Side-chain swaps in a minibinder designed against a RelE/ParE family toxin

The target is a type II toxin-antitoxin system toxin of the RelE/ParE family, from the Rhizobium/Agrobacterium group: MKKVRVSTMAADYIRSERGYLTKFSIAAARELSRKLRNAQMLLRRHPEAGKVKPGSGGVRVLIVPPYVIEYEVHPDEIMILVIRHGRQEERHEEDEDWFED

The starting design is a 71-residue minibinder: MSEKEKRLKKKMTKIAKKNNFKNPEKSAEKGMKILRKEYGEDFTKEEASKVVRKILRENSISLEDLEEDLQ

Here is the predicted structure of the unmutated complex.
Amino acid sequence: MKKVRVSTMAADYIRSERGYLTKFSIAAARELSRKLRNAQMLLRRHPEAGKVKPGSGGVRVLIVPPYVIEYEVHPDEIMILVIRHGRQEERHEEDEDWFED
Amino acid sequence: MSEKEKRLKKKMTKIAKKNNFKNPEKSAEKGMKILRKEYGEDFTKEEASKVVRKILRENSISLEDLEEDLQ
Repeated sequence: MKKVRVSTMAADYIRSERGYLTKFSIAAARELSRKLRNAQMLLRRHPEAGKVKPGSGGVRVLIVPPYVIEYEVHPDEIMILVIRHGRQEERHEEDEDWFED
Repeated sequence: MSEKEKRLKKKMTKIAKKNNFKNPEKSAEKGMKILRKEYGEDFTKEEASKVVRKILRENSISLEDLEEDLQ
């Protein structure tokens, strides 16, 4: 099985989201934790589960509503690059253009 | 430095800020140095993406460490 690593950027997002949810709703915080655990187990068994992000050179996108996980696959690990809220991407973000001129 | 490189560095800094990098300007500068060294001035979008991903991977933790923080 491949190891799972998380960028500090994605880790910071998860810490912040978990902390916020815990203050607002313990159930919501537990749901986030369960979704993350299920997503990482899915990716370990099926690294190709996420769709290839066009023009990225190998970034894949797994949708775990309301979140989106962007990751890449290496021979020895799954590297989670970004975790974000999915609705923001659907608005044609001009400022989130890593791969556009 | 070319205008293409300046524009890309500005974009990388903006993306790093949006994604809460600890030091977005330094991350973008490191990325531009790697791009220039490995691909020269005629890099593709995919080559730029590879550099960004390399930087993110170098600034990563294990899932186990993250889970300990979330106890």

The site comprises a target strand from Val4 to Ser7, the helix after it, a second helical patch around Leu36, a sheet surface around Glu72 and Leu81, and the acidic tail bearing Trp98 and Phe99. Binder helices 1 and 3 lie by the tail and sheet, while a short strand leads into helix 4 beside the target's helices. All structures and effects on binding here are computed predictions, not measurements. Each variant is compared with the parent, the best design up to that point.

R7Q/R53H is expected to leave affinity about the same. Binder position 7, in helix 1, is peripheral. In helix 3, His53 still touches target Val59 and Leu81 but lacks arginine's salt bridge to Glu72 and hydrogen bonds to the Ser56 and Gly57 backbone, so these seem dispensable.

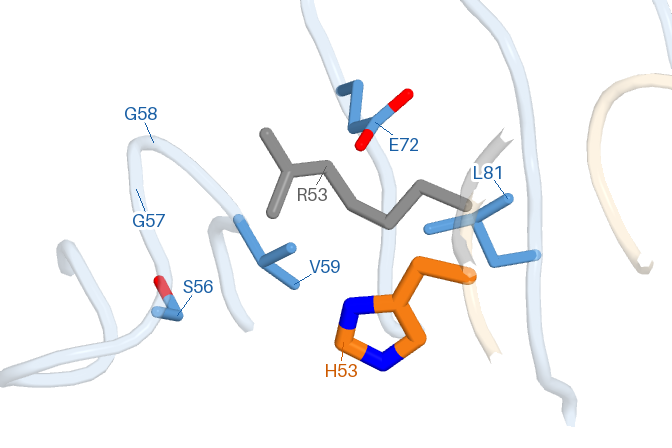
R53H near target Ser56, Val59, Glu72 and Leu81, with the old side chain gray, the new one orange and target residues blue. Here and below, any dashes link polar atoms that lie close in one sampled model; a bond that most other predictions lack is treated as absent in the text.

V52A/L66E is expected to reduce affinity sharply, and no reliable complex emerges. Binder Val52, in helix 3, had no lasting contact, whereas Leu66, in helix 4, nestled among target Val6, Ala11, Ile14 and Arg15. A charge in that largely nonpolar patch is the likelier cause.

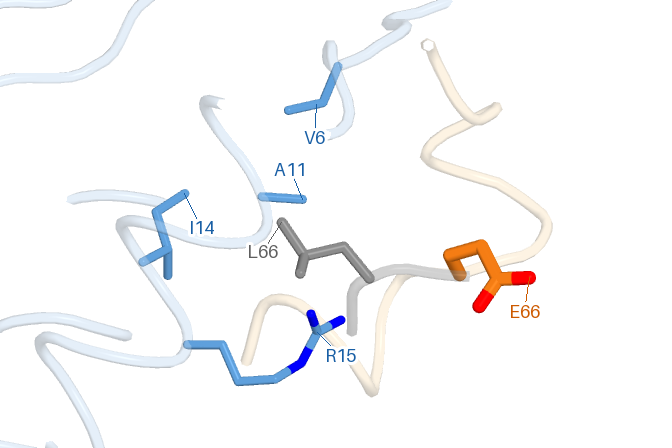
L66E beside target Val6, Ala11, Ile14 and Arg15.

With K11V, little change in affinity is expected. This helix 1 position trades hydrogen bonds to the backbone of target Glu100 and Asp101 for nonpolar contact with Trp98, apparently an even exchange.

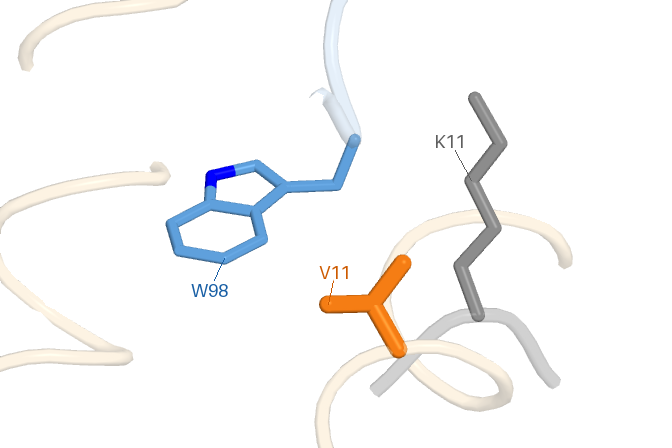
K11V near target Trp98, with the old binder superimposed on the new pose.

For R57I/S60E, the expectation is a large fall in affinity, with no dependable binding mode. Binder Arg57, in helix 3, had bonded to target His74 and Glu77, and Ser60, in the strand, to Arg5. Isoleucine cannot make such side-chain bonds and glutamate may crowd the strand, but the effects cannot be separated.

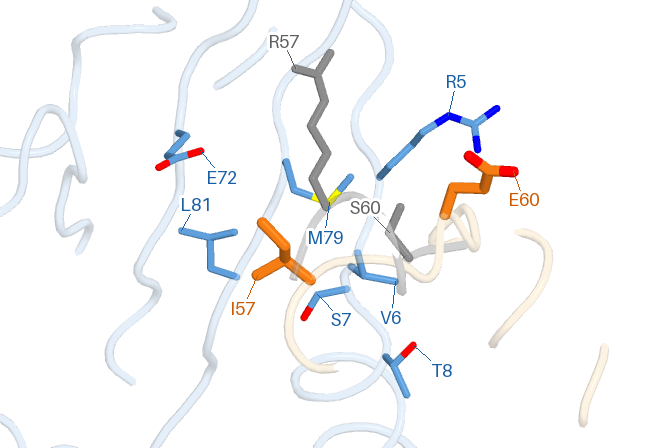
R57I/S60E with target Arg5, Val6, Glu72 and Met79.

E67Q should leave affinity essentially unchanged. In helix 4, glutamine reaches target Arg37 where glutamate had no persistent contact, but this is not enough to displace the parent.

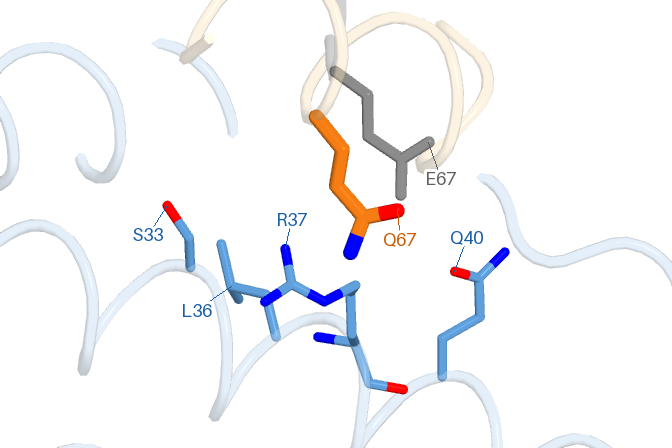
E67Q near target Leu36, Arg37 and Gln40.

K11L/K45R is likewise expected to be neutral for affinity. Both binder side chains, in helices 1 and 3, leave target Glu100 and Asp101 for Phe99, suggesting that the tail can be held in several ways.

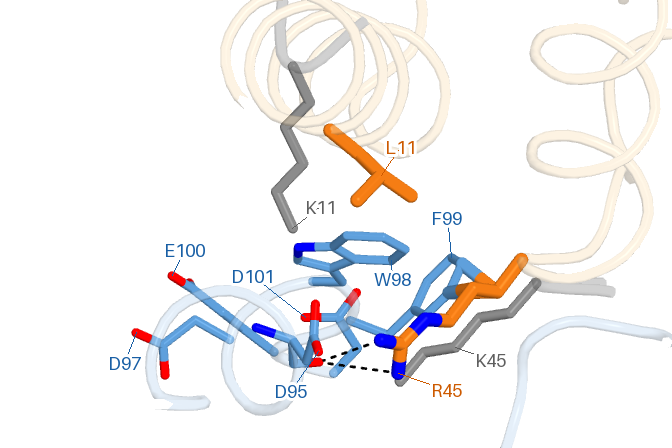
K11L/K45R beside the target tail, including Phe99, Glu100 and Asp101.

L56K/L66Q is expected to cut affinity severely, and the binder cannot be placed with confidence. Its Leu56, in helix 3, had rested against target Ser7, Met9 and Leu81, and Leu66 again turns polar. Either swap could forfeit hydrophobic burial.

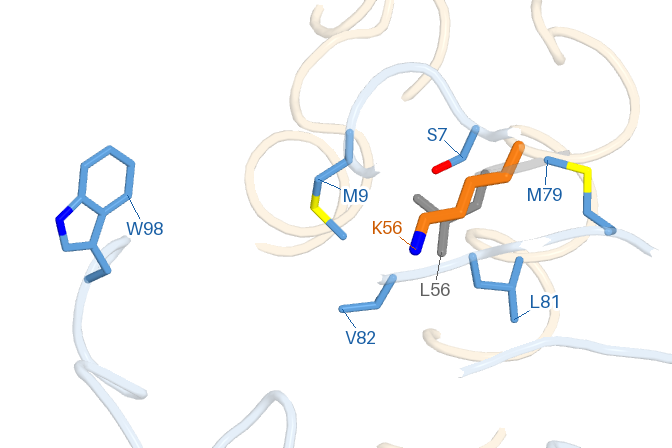
L56K near target Ser7, Met9 and Leu81.

F21E is expected to enhance affinity, and this variant becomes the parent. Neither side chain at this binder loop position holds the target, and some contacts elsewhere disappear, including binder Ile15 with target Trp98. The contacts do not explain the gain.

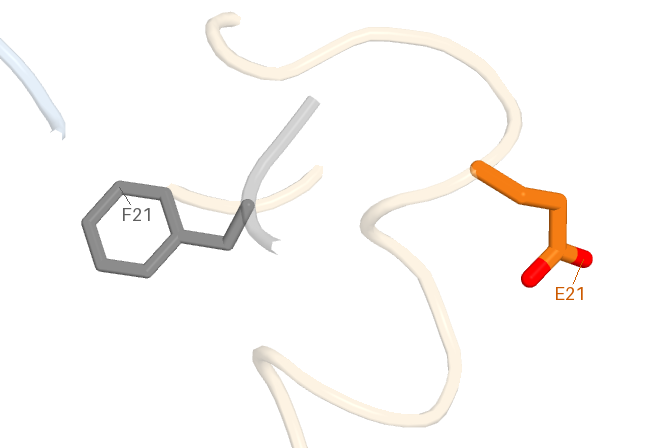
F21E, with the old binder superimposed on the new pose and no target residue close enough to draw.

Affinity is expected to hold roughly steady with K26R/R53E. Binder position 26, in helix 2, stays off the interface. Glu53 gives up arginine's contacts and puts a negative charge near target Glu72, so position 53 appears tolerant even of charge reversal.

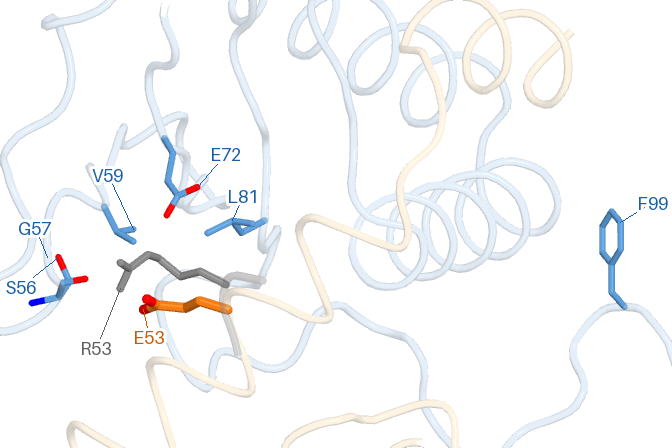
R53E near target Val59, Glu72, Leu81 and Phe99.

N59F/L70F brings a steep expected drop in affinity and no trustworthy complex. Binder Asn59, just before the strand, had made backbone hydrogen bonds with target Thr8, while Leu70, in helix 4, lay along Ile14, Arg15 and Arg18. A bulky ring may fit poorly at either place.

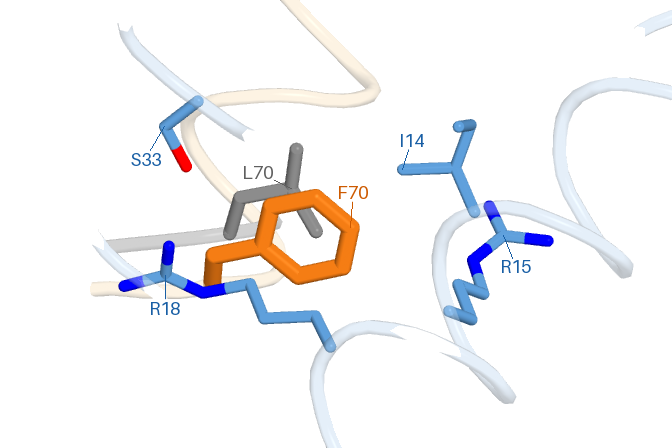
L70F beside target Ile14, Arg15 and Arg18.

N59I/S62G is also expected to reduce affinity greatly, leaving the binding mode unresolved. Binder Ser62 only grazed target Val4 and Arg5, but glycine may loosen the strand. Branched isoleucine may also disfavor the backbone shape with which Asn59 met target Thr8.

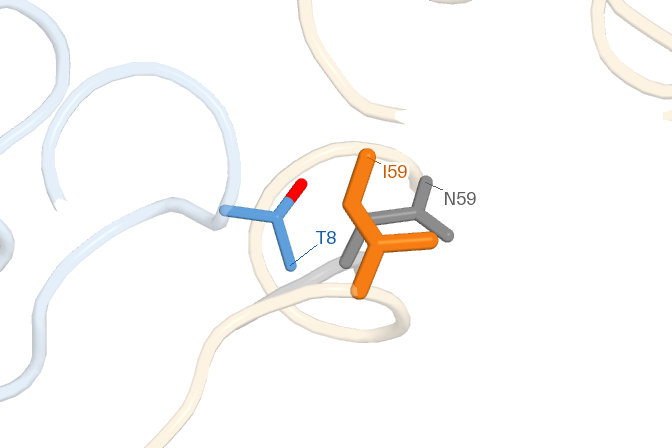
N59I beside target Thr8.

K45H is expected to reduce affinity. Binder Lys45 had touched target Asp101 and hydrogen-bonded to its backbone. Histidine makes no lasting contact, and the binder moves, its Val52 leaving target Trp98 and Phe99. Since arginine was tolerated in an earlier pair, length and positive charge may matter here.

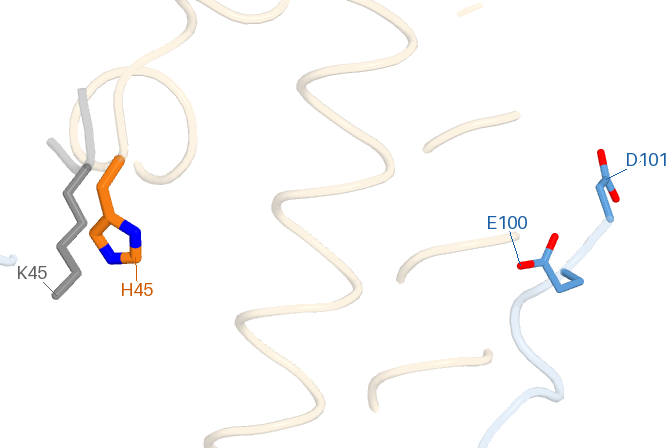
K45H near target Glu100 and Asp101.

For E25D/R57Y, a large loss of affinity is expected, and no convincing complex forms. Binder Glu25, in helix 2, was not engaging the target, whereas Arg57 in this parent paired with target Glu72 and touched His74 and Met79. Losing that charge is the more plausible cause.

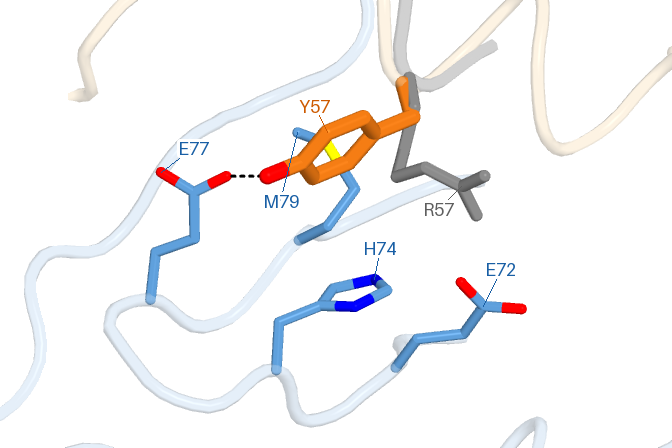
R57Y near target Glu72, His74, Glu77 and Met79.

L56V is expected to make little difference to affinity. Valine keeps target Ser7 and exchanges Met9 and Leu81 for Met79 as the binder repositions. A smaller hydrophobic side chain seems adequate.

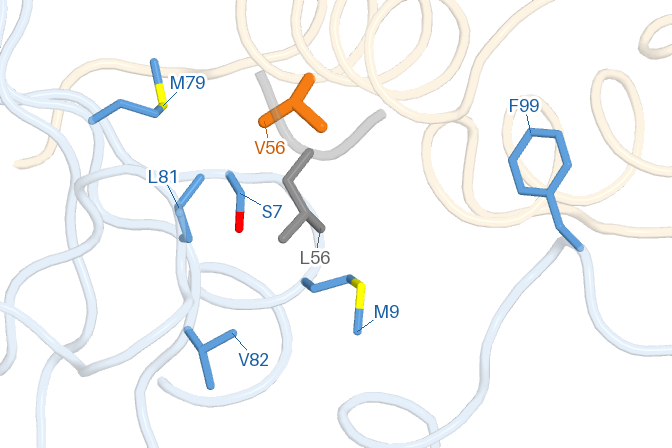
L56V among target Ser7, Met9, Met79 and Leu81.

V52A/E64Q is expected to enhance affinity and is carried forward. Binder Val52 had come to touch target Trp98 and Phe99, and alanine keeps only Trp98. In helix 4, Gln64 gives up a salt bridge to target Arg44 and merely brushes Gln40. The binder resettles, bringing its Ile15, Lys18 and Asn19 against target Trp98, Met9 and Thr8, respectively. This may explain the gain, though neither swap is isolated. Tolerance of alanine here also points to L66E in the earlier pairing.

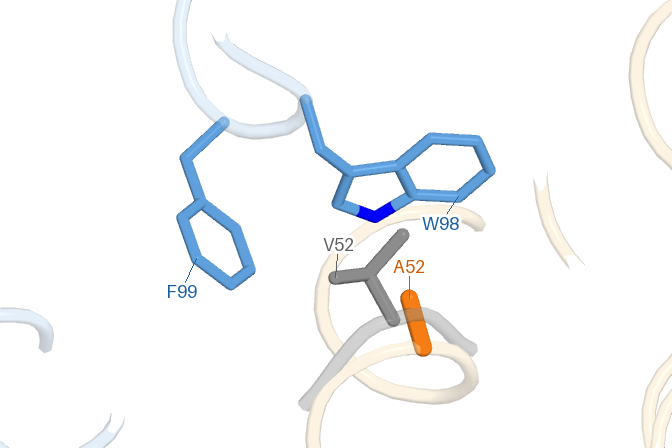
V52A beside target Trp98 and Phe99.

With I61M/L70F, expected affinity falls a long way. In the binder strand, Met61 preserves the backbone pairing with target Val6 and the contact with Ala11. Phe70 retains only its side-chain contact with target Arg18, losing Ile14 and Arg15, and binder Asp69 parts from Arg15. The ring is the likelier culprit.

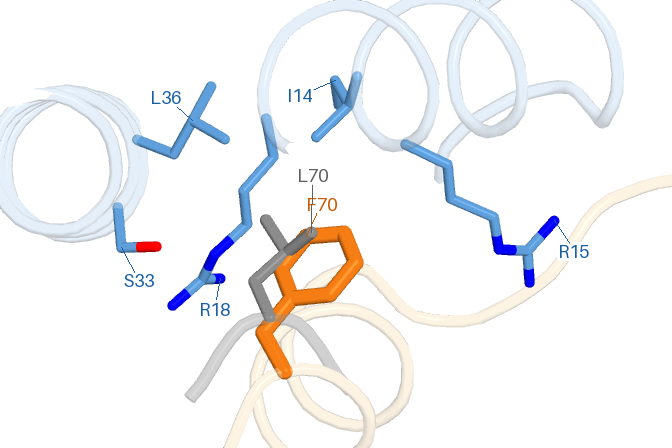
L70F near target Ile14, Arg15, Arg18 and Leu36.

A52I/S60A is expected to reduce affinity heavily. Ile52 loses target Trp98, while Ala60 keeps the backbone bond to target Arg5 but lacks serine's hydroxyl bond. The binder slides, undoing the recent helix 1 contacts and bringing its Arg57 near the like-charged target Arg5. Either added bulk or the missing hydroxyl could be responsible.

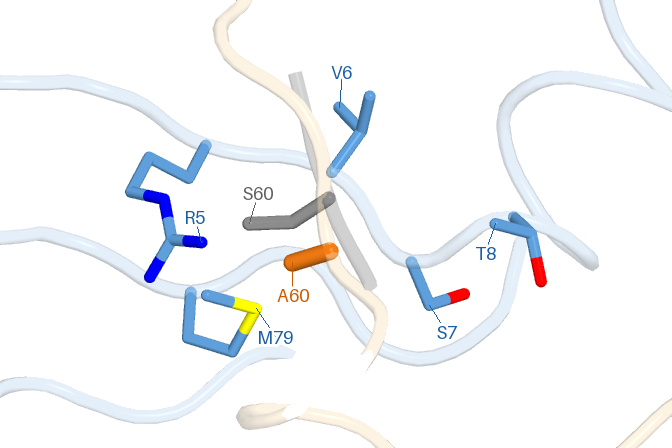
S60A beside target Arg5 and Met79.

E67Q/D69S is expected to enhance affinity and is kept. In helix 4, Gln67 still lies against target Leu36 and Arg37, with its hydrogen bond moving from the Arg37 backbone to that of Leu36. Ser69 surrenders a salt bridge to target Arg15, while binder Arg57 gains one with Glu72. E67Q alone was neutral on the starting design, so the gain may depend on D69S or on the changed parent.

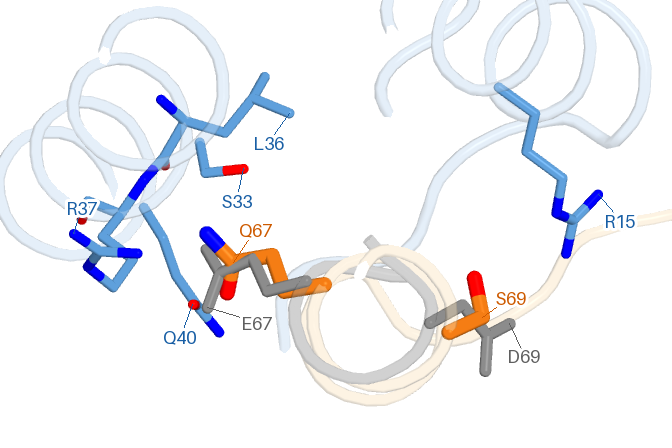
E67Q/D69S near target Arg15, Leu36, Arg37 and Gln40.

The best design overall carries F21E/V52A/E64Q/E67Q/D69S, has a confidently modelled interface, and is expected to bind far better than the start: MSEKEKRLKKKMTKIAKKNNEKNPEKSAEKGMKILRKEYGEDFTKEEASKVARKILRENSISLQDLQESLQ

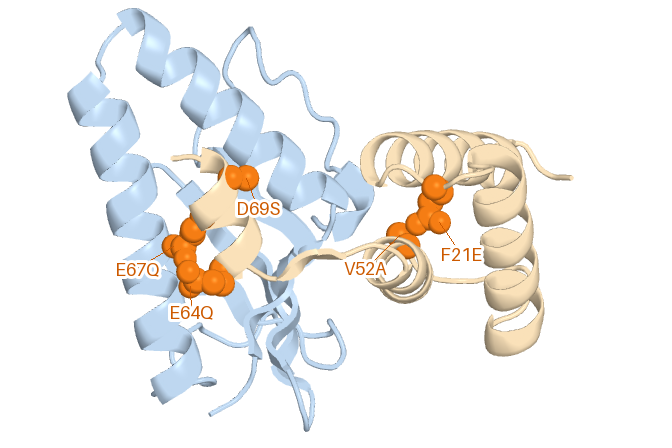
The final complex, with the target pale blue, the binder pale orange and side chains that differ from the start as orange spheres.

The predictions favor a binder whose residues 59 to 63 pair through their backbone with target Val4, Val6 and Thr8, retaining Asn59, Ser60 and Ser62. They favor leucines at binder positions 66 and 70 against target Ala11, Ile14, Arg15 and Arg18, a hydrophobic side chain at 56, and arginine at 57 by the acidic sheet surface. Toward the target's tail, they favor a small residue at binder position 52 and a long, positive one at 45. Binder positions 11 and 53 are permissive, and the best design has glutamate at 21 and neutral polar residues at 64, 67 and 69. Histidine at 45 is disfavored, as are, on the less certain evidence of paired swaps, polar residues at 56 or 66, phenylalanine at 70, loss of charge at 57, and changes in and around the strand at 59, 60 and 62.